# A minibinder for muconolactone delta-isomerase

The target was muconolactone delta-isomerase from *Amycolatopsis acidiphila*.

Target sequence: MEFLVRQQNNTPPEEREALRPKERARAQELREAGILVKIWRVLGSTDSIALYEAADADALHEALLSLPTARWMKFQVEPLVTHPQEKKT

Starting binder sequence: ETAEEIIARLRNDPEYRTVGLQFDFLYNQAQLAPNAFEQYSYNAKEAVEDFIEDLVESEAEKAQLRADYEVVRVEAERLAREARRSGVGRASQ

Folding the sequences together gives this model.
């Protein structure tokens, strides 16, 4: 099941700098696991929008909380289903 | 190299286009919403550092991108100060 998640990241600057390598490493683990499908930075912000593949909401919740900066993040989650127009070539 | 030339160069390079867009946003927002300049400047810096962490291996390229940011930031700050004096931003309230 796919979830579109807006990720507001309010990590303090010092913590953000310290955690940047760990955040990258965890995102790569989630990508290799097929959980993090795609991520965008929202232009002019420190926020992101990410597409997740997870079995259910509990699995998604676990993935989001595993992010090193999760304690400073807010998530807006939209569960998705296939739009009929995506079946066109 | 000027801020505008840096932005054009980065935007025209597929590898650096996302950084060029972030710098262009900062540069334009300095003029349109000058009271938020410090936040936009920080956001652009974080975008550069995330880009460097993920996609840049060369220390010379990292140094160039950080230098490019400073040139753009300094000019954007000047434009923000100019815009504050003229009252730009009140019209958007």
């Amino acid at each position: 099941m796919e979830f579109l998640v807006r990720q507001q990241n309010n990590t303090p600057p010092e913590e953000r700098e310290a955690l940047r390598p760990k955040e990258r490493a965890r995102a790569q683990e989630l990508r290799e696991a097929g959980i993090l499908v795609k991520i965008w930075r929202v232009l002019g912000s420190t926020d992101s929008i990410a597409l997740y593949e997870a079995a259910d909401a509990d699995a998604l919740h676990e993935a989001l909380l595993s992010l090193p900066t999760a304690r400073w993040m807010k998530f807006q989650v939209e569960p998705l289903v296939t739009h009929p127009q995506e079946k066109k070539t | 190299e000027t801020a505008e030339e840096i932005i054009a160069r980065l935007r025209n390079d597929p590898e650096y286009r996302t950084v060029g867009l972030q710098f262009d946003f900062l540069y334009n927002q300095a003029q349109l919403a000058p009271n938020a300049f410090e936040q936009y400047s920080y956001n652009a810096k974080e975008a550069v550092e995330d880009f460097i962490e993920d996609l840049v291996e060369s220390e010379a390229e990292k140094a160039q991108l950080r230098a490019d940011y400073e040139v753009v930031r300094v000019e954007a700050e000047r434009l923000a100060r100019e815009a504050r004096r003229s009252g730009v931003g009140r019209a958007s309230q």

All structures and changes in binding described here came from calculation, not experiment.

## D50K

Binder residue D50, in helix 3, formed salt bridges with the target's R20 and R41. With lysine in its place, predicted binding was much weaker. The variant could not be placed reliably on the target, probably because a positive charge now faced the arginines.

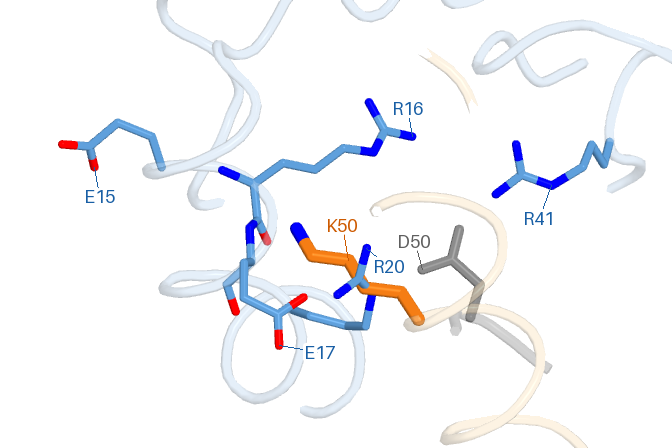
D50K overlaid on the parent's pose near target R16, R20 and R41, with the old side chain gray, the new one orange and target residues blue. In every panel, a dashed line is a polar contact in that particular model; the text follows the consensus of the predictions, so the two can differ.

## E46D and E53L

In binder helix 3, E46 paired with target R16 and R20 but lay near the like-charged E17, while E53 rested against target R20 and R24. The double mutant was strongly favored by the calculation and became the parent sequence. D46 kept the salt bridges and added target R41, L53 preserved the packing, and binder D50 gained a salt bridge to R24. The shorter acid may have fitted better among the arginines, although this variant could not separate the two mutations.

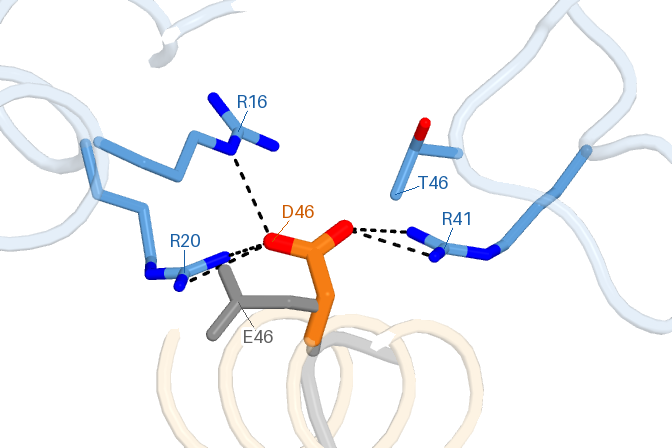
E46D with target R16, R20, R41 and T46.

## T18Q and Q93R

Neither T18, in binder helix 2, nor the terminal Q93 made steady contact with the target. Computed binding nevertheless fell sharply. The new residues also stayed clear of the interface, and although binder N43 lost its backbone hydrogen bond to target R41, the contacts offered no clear explanation.

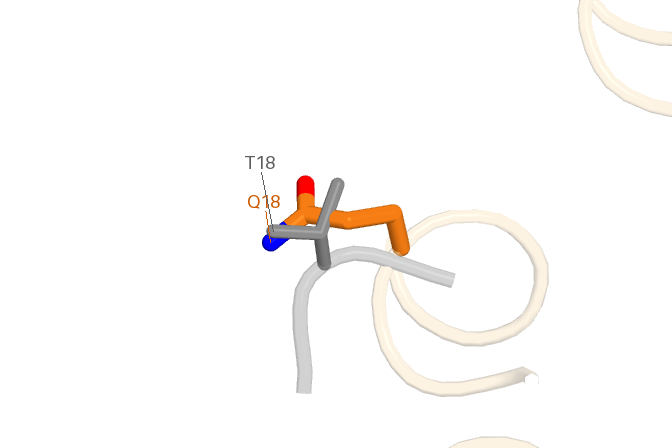
T18Q, with no target residue close enough to draw.

## Y42D and L53D

Binder Y42 packed against target P13 and T46, and L53 against target R20 and R24. The variant with aspartate at both helix 3 positions was predicted to bind far worse and had no dependable pose. Lost packing was a plausible cause, since aspartate offers little nonpolar surface.

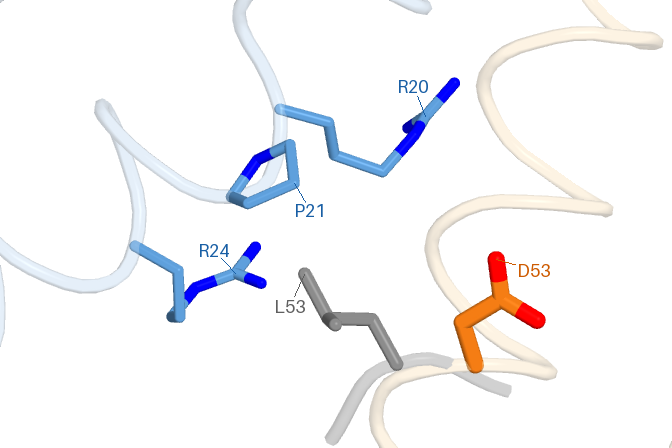
L53D overlaid on the parent's pose near target R20, P21 and R24.

## N43D

The binder's N43 lay against target G44 and S45, hydrogen bonding to the backbone of G44. Replacing its amide with a carboxylate was computed to be highly unfavorable, and the binding mode became uncertain. A charge pressed against this uncharged loop may have been costly to strip of water.

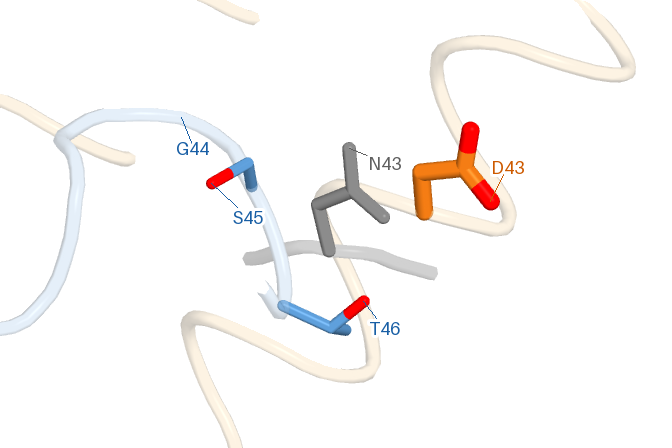
N43D with target G44, S45 and T46.

## Q22E

In binder helix 2, Q22 packed on target L43 and hydrogen bonded to the backbone of G44. The glutamate variant was predicted to bind better and was adopted as the parent sequence. E22 retained both interactions and added a salt bridge to target R41. Unlike the previous amide-to-acid mutation, this one gave the new charge an evident partner, which likely explained the gain.

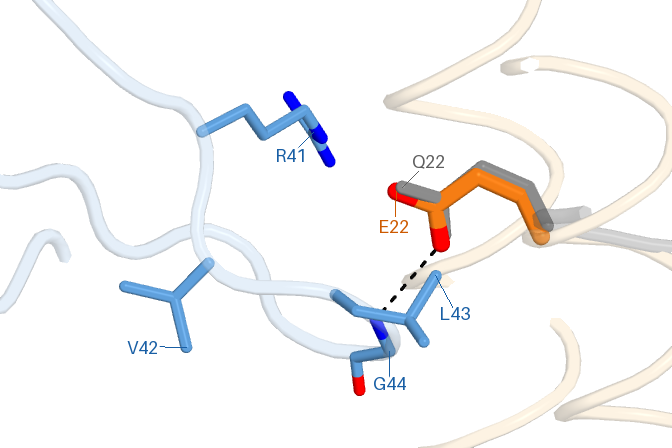
Q22E with target R41, V42, L43 and G44.

## E22Y

Tyrosine next replaced binder E22, the acid paired with target R41. Computed binding went down. Y22 packed on target R41, L43 and G44 and hydrogen bonded to R41 and the backbone of V42 and S45, but binder N43 and A47 lost their contacts with R41. The broader contact apparently did not repay these losses and the missing salt bridge.

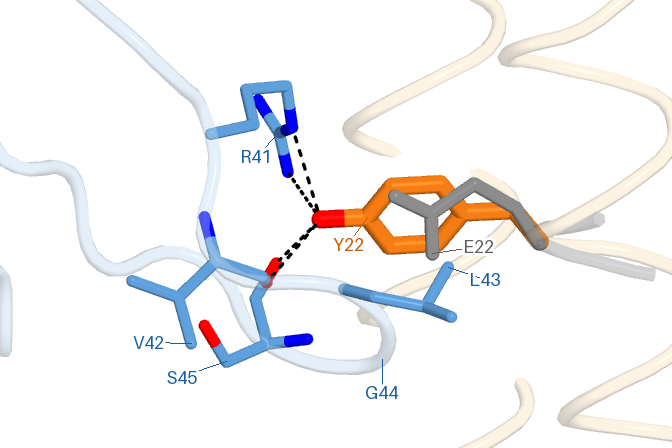
E22Y with target R41, V42, L43, G44 and S45.

## L32R and L55Q

The binder's L32, in helix 2, and L55, in helix 3, had no lasting target contacts. With both mutated, predicted binding was stronger, and this variant became the parent sequence. Neither new residue engaged the target, although the backbone of binder D46 gained a hydrogen bond to target R20. Any benefit was presumably indirect and could not be assigned to either mutation.

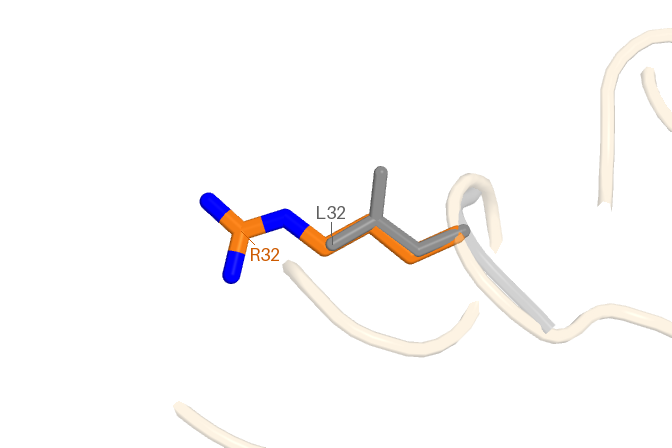
L32R, with no target residue within drawing range.

## Y42V and D46Y

Binder Y42 rested on target P13 and T46, while D46 paired with target R16, R20 and R41. The calculation strongly disfavored this variant. V42 no longer held contact with the target, and Y46 packed on R16 and T46 without forming salt bridges. Either loss could have contributed.

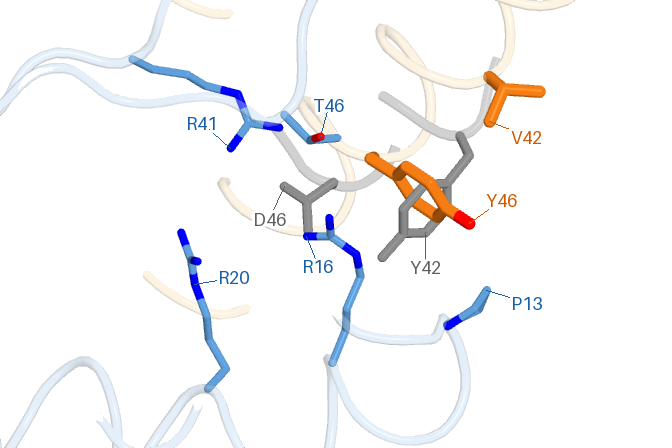
D46Y and Y42V with target P13, R16, R20, R41 and T46.

## E22L and Y42D

These mutations replaced the binder's E22, a partner of target R41, and Y42, which covered target P13 and T46. Predicted binding was far weaker, with no well-defined complex. Leucine could not form a salt bridge and aspartate lacked the ring, so both sites may have suffered.

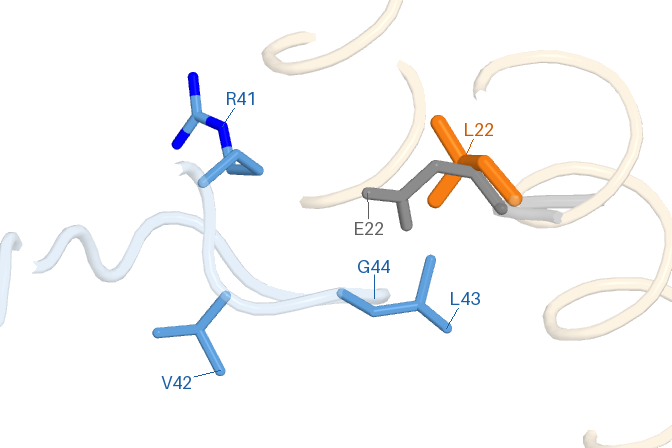
E22L with target R41, V42, L43 and G44.

## F25M and L53I

F25, in binder helix 2, lay against target L43 and G44, and binder L53 against target R20 and R24. Computed binding was essentially unchanged, and the parent sequence was retained. M25 contacted only L43, whereas I53 kept the arginine packing and also reached target P21. Both positions seemed to tolerate another nonpolar residue, although opposing effects could have cancelled.

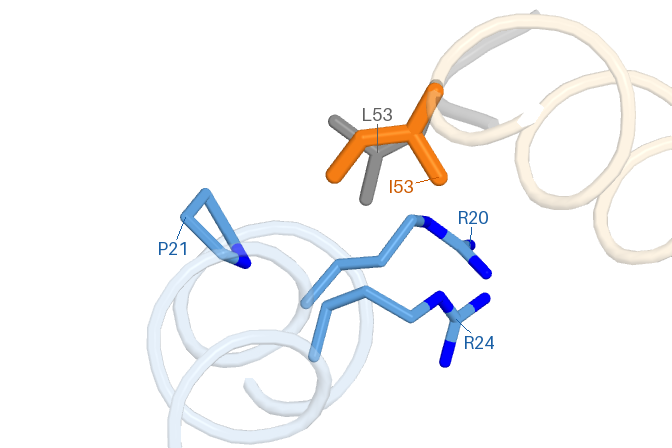
L53I with target R20, P21 and R24.

## D46N

This mutation kept the size of binder D46 but removed the charge that engaged target R16, R20 and R41. The variant was predicted to bind worse. N46 hydrogen bonded to R20 and packed on R16 and T46, but its salt bridges were gone, as were those from binder E22 to R41 and binder D50 to R16. The charge apparently helped organize the surrounding network.

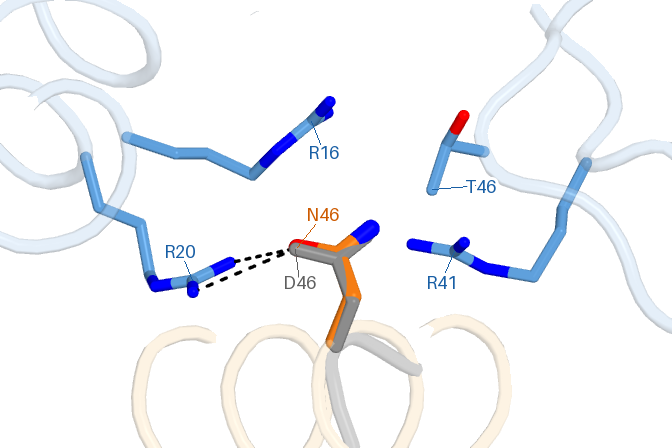
D46N with target R16, R20, R41 and T46.

## Y42W and N43Y

Binder Y42 contacted target P13 and T46, and its neighbor N43 sat against target G44 and S45. The calculation showed no clear preference, so the parent sequence stayed. W42 packed on target P13 and R16. Y43 lacked the hydrogen bond to G44 but lay along G44, S45 and T46, suggesting that packing could substitute for that bond in this pairing.

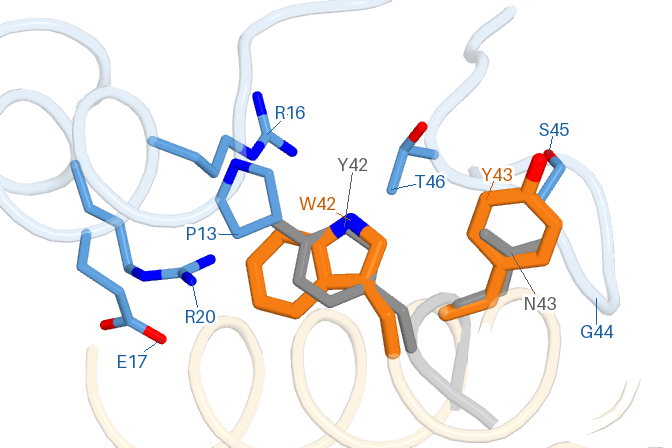
N43Y and Y42W with target P13, R16, G44, S45 and T46.

## E49Y

E49, in binder helix 3, only grazed target R20. Tyrosine here was computed to be very unfavorable. It made equally little contact, and binder D46 lost its backbone hydrogen bond to R20. Removing negative charge near the arginines may have mattered, but the contacts did not account for so large an effect.

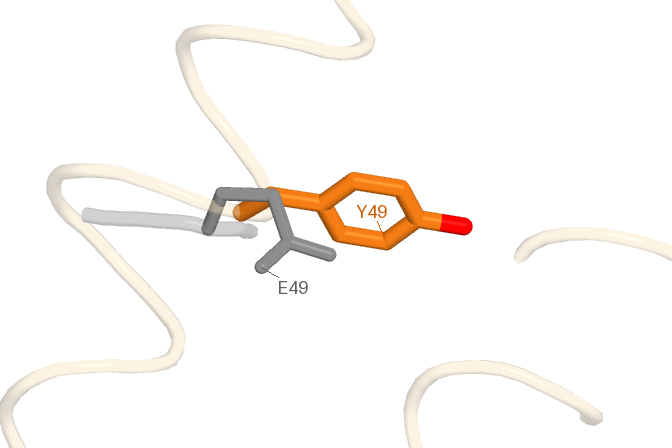
E49Y with the parent overlaid on the variant's pose and no target residue close enough to draw.

## D46S and E49V

Here the binder lost both D46, the partner of target R16, R20 and R41, and the peripheral E49. Computed binding dropped steeply, and no trustworthy pose emerged. The arginine cluster had probably lost too much complementary charge, though the share of each mutation was unknown.

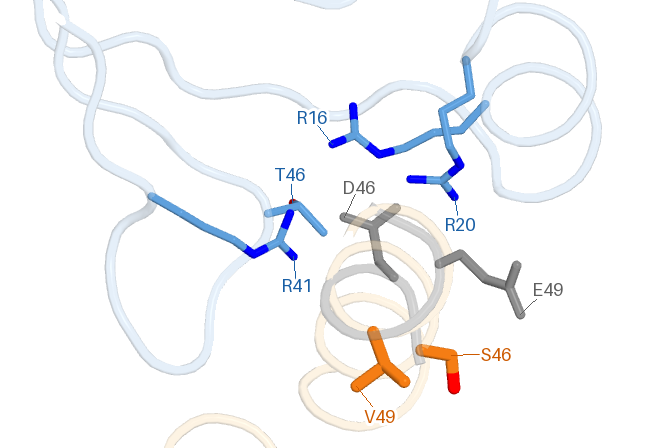
D46S and E49V overlaid on the parent's pose near target R16, R20, R41 and T46.

## D46E

Restoring glutamate lengthened binder D46 by a methylene group while keeping the charge that faced target R16, R20 and R41. This was disfavored by the calculation. E46 still paired with R16 and R20, but missed R41 and lay near the target's negatively charged E17. Length therefore appeared to matter as well as charge, supporting a role for E46D in the earlier gain.

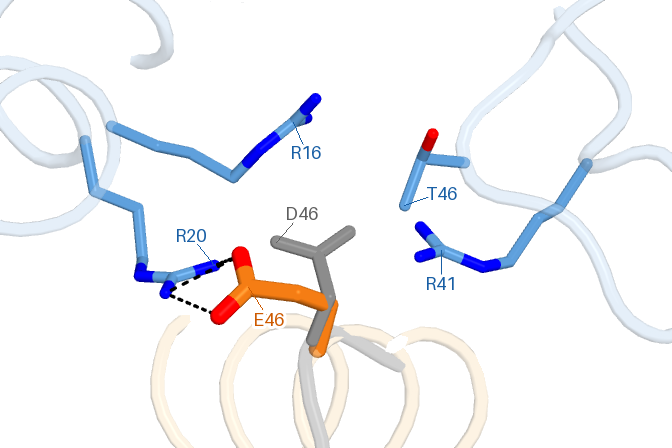
D46E with target R16, R20, R41 and T46.

## F25I and A47E

Binder F25 packed on target L43 and G44, and A47, in helix 3, on target R41. The variant was predicted to bind much worse and could not be positioned with confidence. Branched isoleucine may have fitted the loop poorly, or glutamate may have crowded R41 despite its complementary charge.

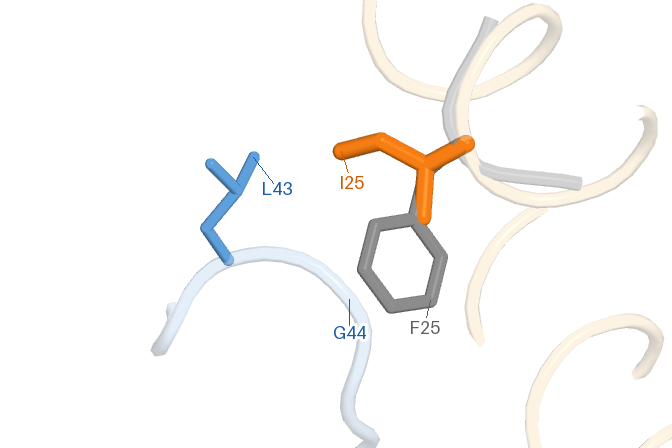
F25I with target L43 and G44.

## The final design and the target's preferences

The best design carried Q22E, L32R, E46D, E53L and L55Q, and was predicted to bind far better than the starting binder.

Final sequence: ETAEEIIARLRNDPEYRTVGLEFDFLYNQAQRAPNAFEQYSYNAKDAVEDFILDQVESEAEKAQLRADYEVVRVEAERLAREARRSGVGRASQ

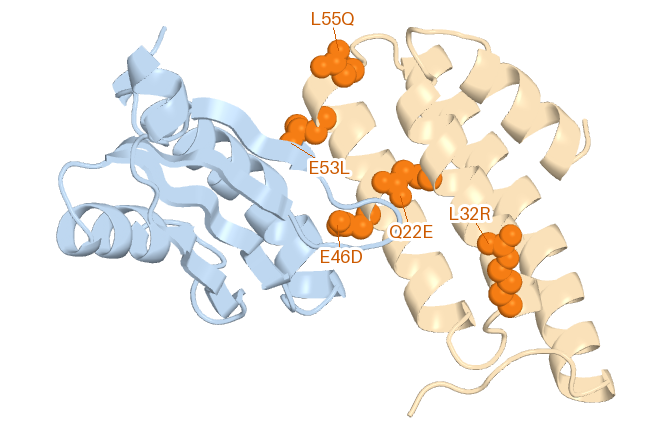
The final complex, with the target pale blue, the binder pale orange and side chains that differ from the start as orange spheres.

The predictions favored acids placed precisely against the target's R16, R20, R24 and R41. Binder D46 and D50 formed the center of this network, with E22 reaching R41 and D54 reaching R24. At position 46, aspartate was preferred to both the longer glutamate and the neutral asparagine.

Around these charges, the calculations favored uncharged packing residues in the binder: phenylalanine or possibly methionine at 25 against target L43, an aromatic ring at 42 against target P13, and leucine or isoleucine at 53 along target R20 and R24. Position 43 suited asparagine against target G44 and S45, or tyrosine when paired with W42.

The clearest mutations to avoid were a positive charge at binder position 50, an acid at 43, and tyrosine at 22 or 49. Acids at 42, 47 and 53 were also disfavored, though only in double mutants. Even near a site this rich in arginine, added negative charge appeared to help only where it could reach a partner without disturbing the packing.